# Nanobody design against biotin carboxyl carrier protein

The target was the bacterial biotin carboxyl carrier protein of acetyl-CoA carboxylase.

Target sequence: MVGTFYSAPEPGADPYVKAGSRVAAGQVVCIIEAMKIMNEIEAEVAGLVREVCVENAQPVEFGQPLFRVDPHG

Starting nanobody, numbered sequentially along the chain: QVQLQESGGGLVQPGGSLRLSCAASGSISSMARMGWYRQPPGKQREWVATIFRSGYLRYADSVKGRFAISRDNAKNTVYLQMNDLKPEDTAVYYCNAEDSRGNSWGQGTQVTVSS

Here is the predicted structure of the unmutated complex.
Amino acid sequence: MVGTFYSAPEPGADPYVKAGSRVAAGQVVCIIEAMKIMNEIEAEVAGLVREVCVENAQPVEFGQPLFRVDPHG
Amino acid sequence: QVQLQESGGGLVQPGGSLRLSCAASGSISSMARMGWYRQPPGKQREWVATIFRSGYLRYADSVKGRFAISRDNAKNTVYLQMNDLKPEDTAVYYCNAEDSRGNSWGQGTQVTVSS
Repeated sequence: MVGTFYSAPEPGADPYVKAGSRVAAGQVVCIIEAMKIMNEIEAEVAGLVREVCVENAQPVEFGQPLFRVDPHG
Repeated sequence: QVQLQESGGGLVQPGGSLRLSCAASGSISSMARMGWYRQPPGKQREWVATIFRSGYLRYADSVKGRFAISRDNAKNTVYLQMNDLKPEDTAVYYCNAEDSRGNSWGQGTQVTVSS
């Protein structure tokens, strides 16, 4: 395990995105906390979020899929 | 689920200081994040500060340099040190704790900054 996934910018805040959200390329979609480094993760492509693959505050590994985005949705 | 109880609020003059405490009913060392929100009179609740499990800290721009969040895992308590208080800091302050099961909120403590 190499980090913690956060779906929202702060505890108790609304998530950045959910299934059904439209995202733009460069839009922040989550935070990964690893070893006191906070990484805001941006969408690489615009599209429709089909799935958020990880629950908030759960451990994640590098390379683990976080979102499924449909660029044609 | 964790129960949270805020304390330390009160009436203070501009330029003064208060330290808020948030006592948890269980261990806070396993919480992913803890934080403080505030609700000014007639306004929506707004984020103030966050402490991550790793010790990383974040602050709203309006409180940077004046407020400091900290925690004491042995006492299961998170603190908000508020210095150089201004009338616009008047609000009910709420503590929040996040773990894998969701968020817990305290009942709030009133802070009033008035001459």

All structures and binding outcomes here were computed, and none was measured.

## CDR3, CDR1 and the CDR2 edge

Round 1 made two CDR3 swaps, N96G and S100Q, with the starting nanobody as the reference. Asn96 had rested against the target's Pro11, while Ser100 only grazed target Asn56, Ala57 and Gln58. The pair came out about level in the prediction and was not kept. Gln100 leaned on Gln58, but Gly96 had no lasting contact, and the binder's Asn103 lost its hydrogen bond to the backbone of target Gly12. Gains and losses may have cancelled.

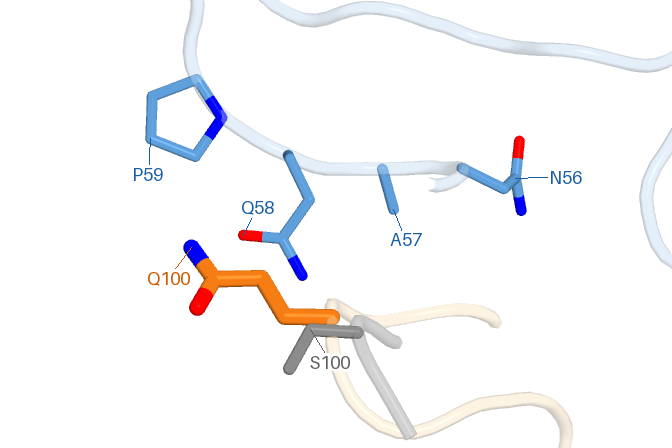
S100Q near target Asn56, Ala57, Gln58 and Pro59, with the old side chain gray, the new one orange and the target's residues blue. Here and below, any dashes link polar atoms that lie close in one sampled model; some don't hold up in repeat predictions, and the text doesn't count them.

Round 2 combined A32L in CDR1 with N96V. Ala32 had touched target Tyr6 and hydrogen-bonded to it through its own backbone, and Asn96 had lain against Pro11. The calculation strongly favored the pair, which became the reference. Leu32 kept the backbone bond and spread across target Thr4, Tyr6 and Ala57, while Val96 stayed on Pro11. The binder's Glu98 gained contact with Tyr6 and its Ser100 made a backbone hydrogen bond to target Gln58, although the Asn103 bond was lost. Both swaps put more nonpolar surface against the target, a likely source of the gain, but their shares could not be separated.

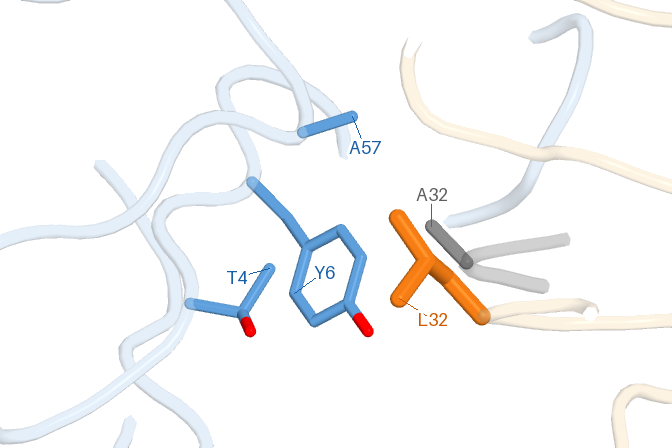
A32L beside target Thr4, Tyr6 and Ala57.

Round 3 brought F52V in CDR2 together with V96I and S100R. Phe52 had covered target Tyr6, Ile31, Glu33 and Met38, Val96 had sat on Pro11, and Ser100 had bonded to Gln58 through its backbone. The combination came out ahead in the prediction, and all three swaps entered the reference. Val52 touched only Met38, Ile96 remained on Pro11, and Arg100 added hydrogen bonds to target Thr4 and the Ala57 backbone. The binder's Arg53 formed a salt bridge with target Glu33, and its Tyr37 met Gly12. In exchange, Leu32 lost its Thr4 contact and its bond to Tyr6, and Ser54 lost its backbone bond to Glu33. The new polar links may have outweighed these losses, though no single swap could be credited.

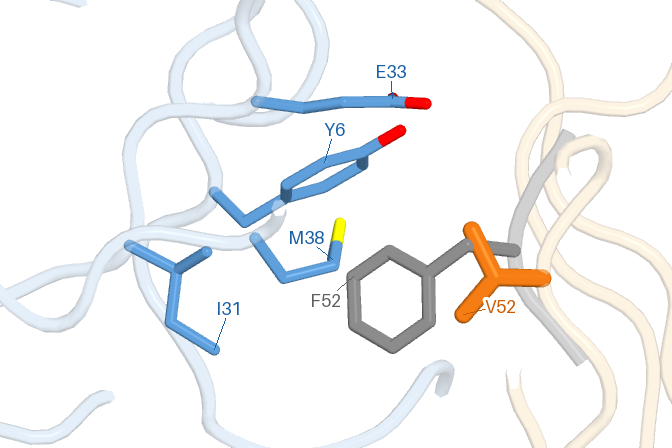
F52V among target Tyr6, Ile31, Glu33 and Met38.

Round 4 introduced L32V, I96E and D99S. Leu32 had lain against target Tyr6 and Ala57, Ile96 against Pro11, and Asp99 had just brushed Ala57. The set was computed to be highly unfavorable and was dropped. The model could not place the nanobody reliably, so there were no new contacts to read. A shorter side chain at 32 and a charge beside the proline were both plausible causes.

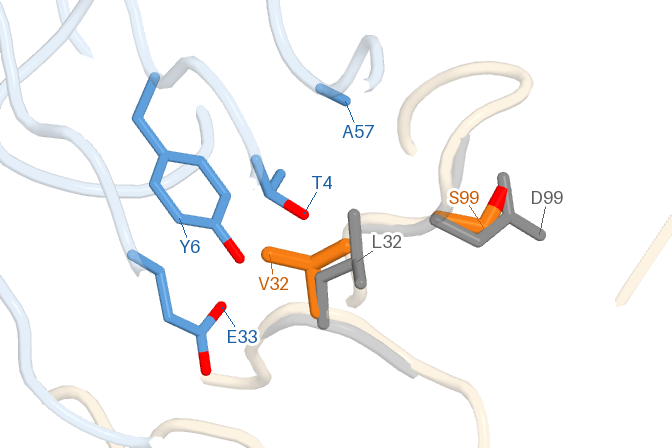
L32V and D99S laid onto the earlier design's pose, with target Thr4, Tyr6, Glu33 and Ala57.

## The Met38 patch and the Pro11 loop

Round 5 tested Y56M alone, at a CDR2 position where tyrosine had made only glancing contact with target Met38. The swap was expected to help and was carried into the reference. Met56 settled against Met38, probably because a flexible, nonpolar chain could follow that surface more closely than a rigid ring.

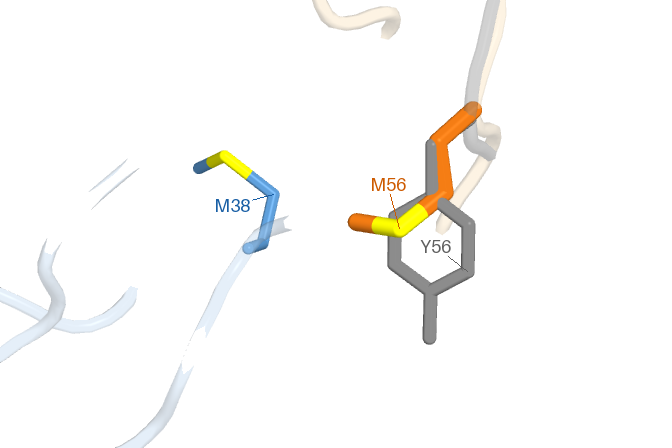
Y56M next to target Met38.

Round 6 made the CDR1 swap R33H. The binder's Arg33 had stretched along target Tyr6, Glu10 and Pro11 and hydrogen-bonded to the backbone of Ala8 and Pro9. Histidine fell far behind in the prediction and was discarded. No dependable arrangement of the complex emerged. Being shorter and mostly uncharged, histidine probably could not both lie along the loop and reach its backbone carbonyls.

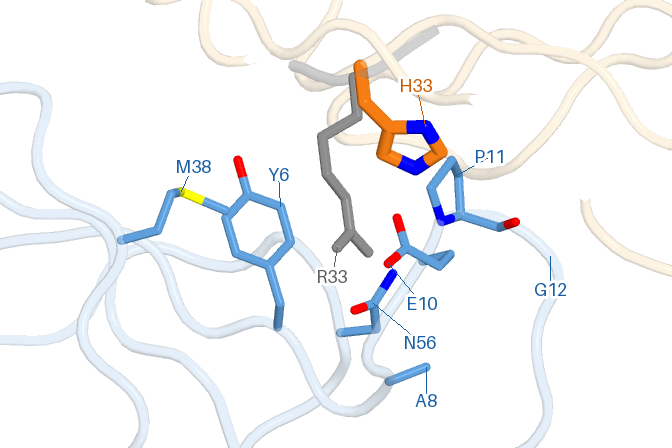
R33H laid onto the earlier design's pose, with target Tyr6, Ala8, Glu10, Pro11, Gly12, Met38 and Asn56.

Round 7 applied I96E by itself, replacing the isoleucine that had rested on target Pro11. This was expected to hurt badly, and Ile96 was retained. The binding position became uncertain, likely because a carboxylate is costly to bury against a proline ring that offers it no hydrogen bond. This swap alone could have accounted for round 4, leaving the effects of L32V and D99S unknown.

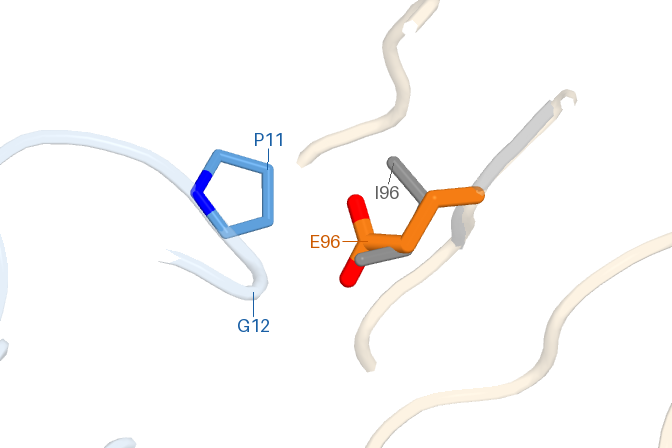
I96E laid onto the earlier design's pose, near target Pro11 and Gly12.

## The Ala57 and Glu33 flanks

Round 8 tried R100L in CDR3. Arg100 had hydrogen-bonded to the backbone of target Ala57 and, through its own backbone, to Gln58. The calculation disfavored leucine, so the reference stood. Leu100 preserved the Gln58 bond, which needs no particular side chain, but had no donor group to offer Ala57. That missing bond was a reasonable explanation for the decline.

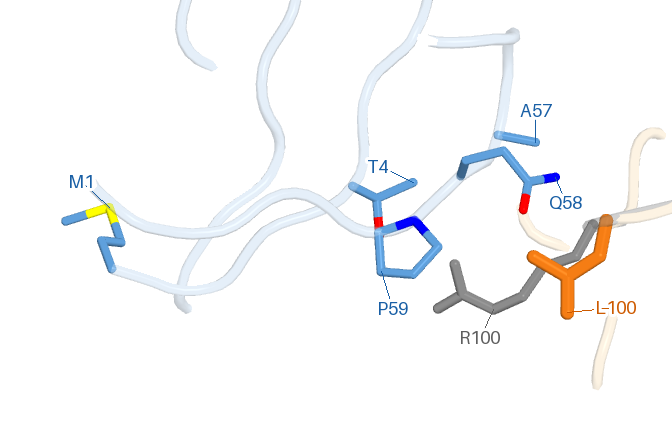
R100L with target Met1, Thr4, Ala57, Gln58 and Pro59.

Round 9 grouped R33M, R53G and D99S. The binder's Arg33 had gripped the target from Tyr6 to Pro11, Arg53 had bonded to Thr4 and paired with target Glu33, and Asp99 had skimmed Ala57. The variant came out far behind in the prediction and was set aside. It gave no trustworthy docked structure. Methionine could mimic arginine's hydrocarbon stem but not its hydrogen-bonding tip, and glycine could form no salt bridge, so either swap may have contributed.

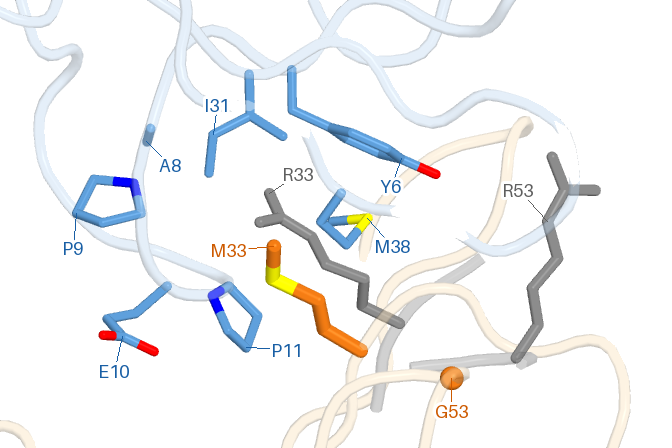
R33M and R53G, with target Tyr6, Ala8, Pro9, Glu10, Pro11, Ile31 and Met38.

## Side chains facing Met38 and Tyr6

Round 10 made V52D, where valine had touched target Met38. The swap was computed to be unfavorable and was not adopted. Asp52 still reached Met38, and the binder's Arg33 now did too, but Met56 lost its contact there. Arg100 regained a hydrogen bond to target Thr4. A negative charge beside a nonpolar methionine, and near the target's acidic Glu33, probably cost more than the added contacts returned.

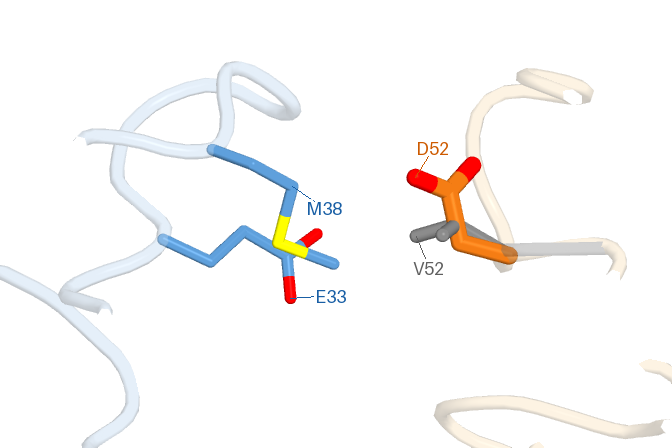
V52D beside target Glu33 and Met38.

Round 11 exchanged the leucine lying against target Tyr6 and Ala57, with L32E. The calculation strongly disfavored it, and Leu32 stayed. Glu32 touched the same residues, while Met56 picked up target Ile37 and Arg100 leaned on Ala57 and Pro59. However, the binder's Arg53 lost both its Thr4 hydrogen bond and its Glu33 salt bridge. The likely lesson was that touching a surface did not mean suiting it: the charge sat on a nonpolar patch and may also have diverted Arg53.

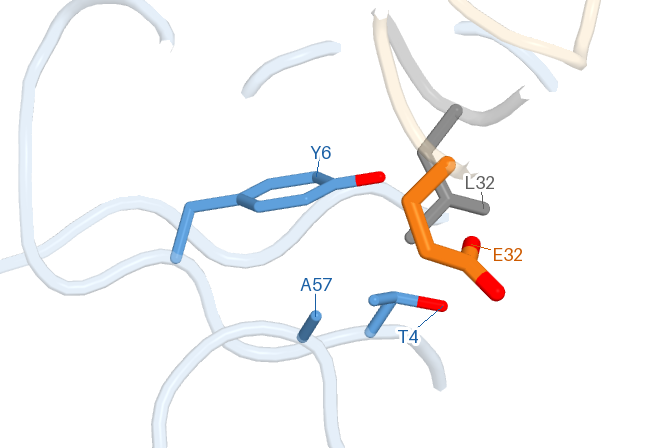
L32E beside target Thr4, Tyr6 and Ala57.

## Around Glu10 and Pro11

Round 12 paired T50H in CDR2 with E98I in CDR3. Thr50 had hydrogen-bonded to target Glu10 and touched Pro11, while Glu98 had contacted Tyr6 and Pro11 and bonded to target Asn56. Together they were expected to hurt severely, and neither was kept. The model found no convincing placement. Histidine may have crowded the loop, and isoleucine could not bond to Asn56, but the round did not distinguish these causes.

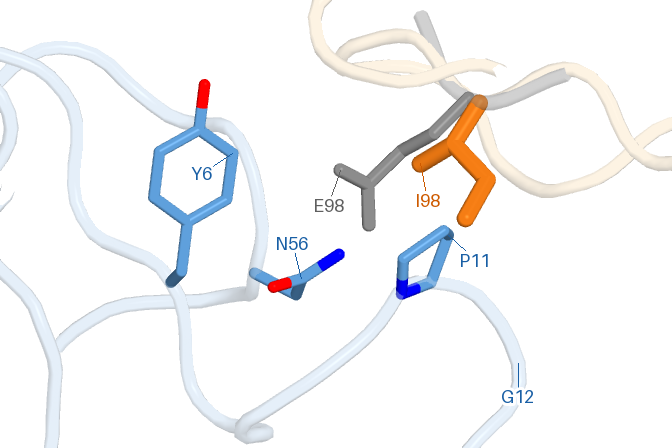
E98I laid onto the earlier design's pose, with target Tyr6, Pro11, Gly12 and Asn56.

Round 13 used I96N to restore the starting residue where isoleucine had met target Pro11. The reversal was computed to be very unfavorable and was rejected. Asn96 still touched Pro11 and the binder's Asn103 recovered its bond to the Gly12 backbone, while Tyr37 lost contact with Gly12. Those small shifts hardly explained so large a drop. Together with I96E, the result suggested that the proline was better covered by a nonpolar side chain than by a polar one.

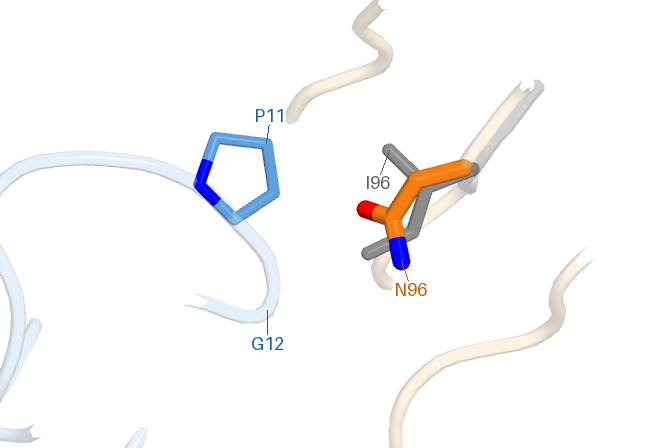
I96N near target Pro11 and Gly12.

## The CDR2 and CDR3 rims

Round 14 combined S54E and R100T. Ser54 had rested against target Lys36, and Arg100 had bonded to Ala57 and Gln58. The pair came out behind in the prediction, leaving the reference unchanged. Glu54 formed no salt bridge with the lysine and held no persistent target contact at all. Thr100 kept only the backbone bond to Gln58, much as leucine had. Either loss could have mattered.

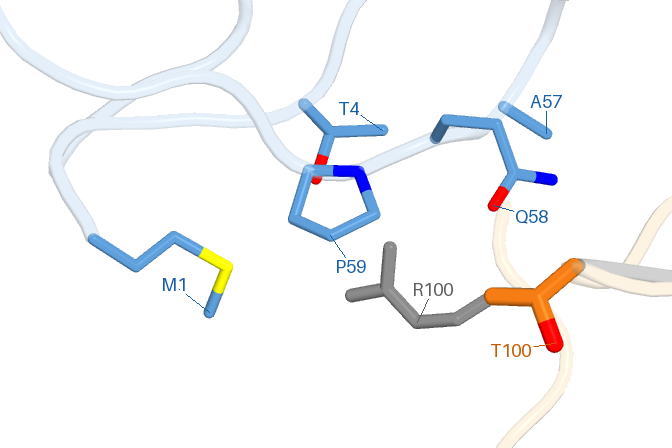
R100T with target Met1, Thr4, Ala57, Gln58 and Pro59.

## Charged positions along the Tyr6 to Pro11 stretch

Round 15 made R33S and E98R. Both old residues had touched target Tyr6 and Pro11, with Arg33 also contacting Glu10 and bonding to the loop backbone, and Glu98 bonding to Asn56. The calculation heavily disfavored the pair, and it was dropped. The nanobody docked differently, with Ser33 only skimming Glu10 and Arg98 forming a salt bridge to it. That new charge pair apparently could not replace the original fit around the loop.

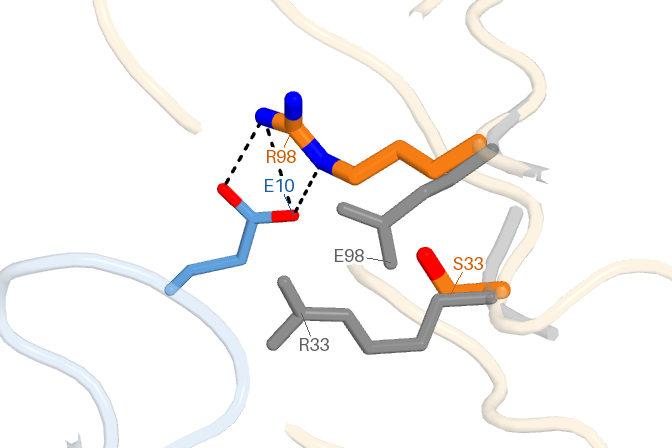
R33S and E98R near target Glu10, with the old binder laid onto the new pose.

Round 16 joined V52F, R58M and E98R. Val52 had touched target Met38, the binder's Arg58 had formed a salt bridge with Glu10, and Glu98 had contacted Tyr6, Pro11 and Asn56. The set was expected to hurt greatly and was not carried forward. The complex could not be modelled with confidence. Since Phe52 had been accommodated in earlier designs, the lost salt bridge and the charge reversal at 98 were the likelier causes, though neither was isolated.

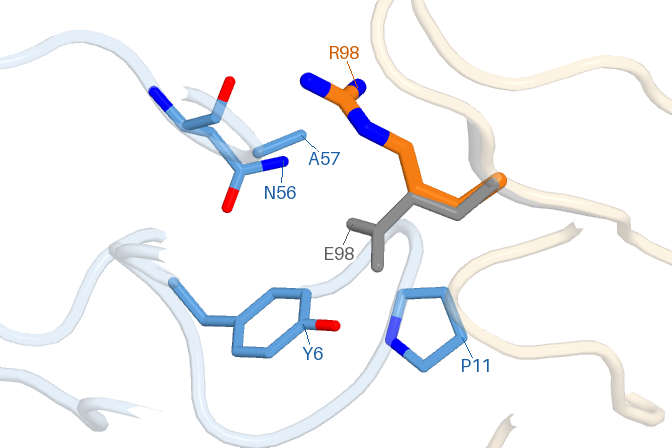
E98R laid onto the earlier design's pose, with target Tyr6, Pro11, Asn56 and Ala57.

Round 17 tested R58H with R100Y. The binder's Arg58 had lain against target Glu10 in a salt bridge, and Arg100 had bonded to Ala57 and Gln58. The pair was computed to be unfavorable, so both arginines stayed. His58 still touched Glu10 but offered a hydrogen bond in place of the charge pair. Tyr100 lay against Ala57 and Pro59 and kept the Gln58 bond, while losing the one to Ala57. The ring's added contact seemingly did not make up for the weakened polar links.

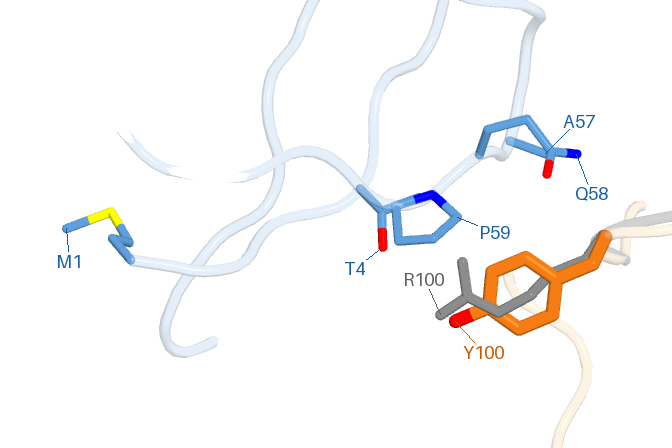
R100Y with target Met1, Thr4, Ala57, Gln58 and Pro59.

Round 18 replaced arginines with aromatics through R33F, R53F and R100Y. Arg33 had bonded to the backbone of target Ala8 and Pro9, Arg53 to Thr4 and Glu33, and Arg100 to Ala57 and Gln58. This variant finished far behind in the prediction and was discarded. Its position on the target was unresolved. The rings probably could not reproduce arginine's hydrogen bonds, and the swaps removed considerable positive charge facing an acidic target.

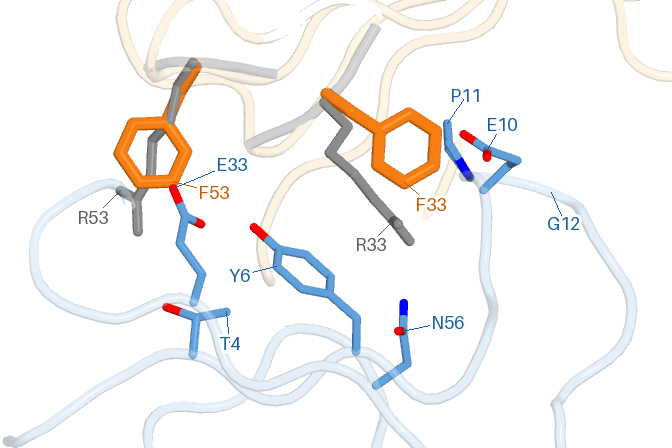
R33F and R53F laid onto the earlier design's pose, with target Thr4, Tyr6, Glu10, Pro11, Gly12, Glu33 and Asn56.

## The resulting interface

The best design was the reference from round 5, carrying A32L, F52V, Y56M, N96I and S100R. It came out far ahead of the start in the prediction, with a confidently modelled interface.

Final nanobody: QVQLQESGGGLVQPGGSLRLSCAASGSISSMLRMGWYRQPPGKQREWVATIVRSGMLRYADSVKGRFAISRDNAKNTVYLQMNDLKPEDTAVYYCIAEDRRGNSWGQGTQVTVSS

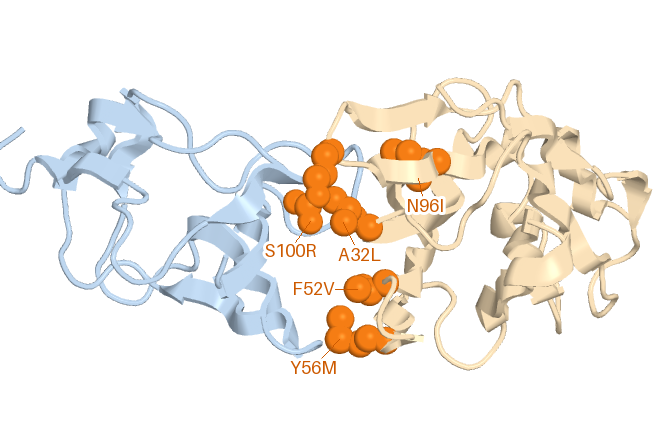
The whole final complex, with the target pale blue, the binder pale orange and side chains that differ from the start as orange spheres.

The predictions favored a binder that enclosed the target's Ala8 to Ala13 loop. Binder position 33 called for arginine, able to lie along the loop and bond to its backbone, and position 96 for a branched nonpolar residue over Pro11. Framework Tyr37 and Trp47, which were never varied, also lined the loop. Thr50 and Arg58 supplied polar partners for target Glu10, and Glu98 for target Asn56, although these were changed only alongside other swaps.

On the flanks, the calculation preferred nonpolar side chains: Leu32 against target Tyr6 and Ala57, and Val52 and Met56 against Met38. It also favored designs with Arg100 reaching the Ala57 backbone and Arg53 pairing with target Glu33. The changes to avoid, by these predictions, were acidic residues at binder positions 32, 52 or 96, asparagine at 96, and trading the interface arginines for side chains that lacked their reach, charge or hydrogen bonds.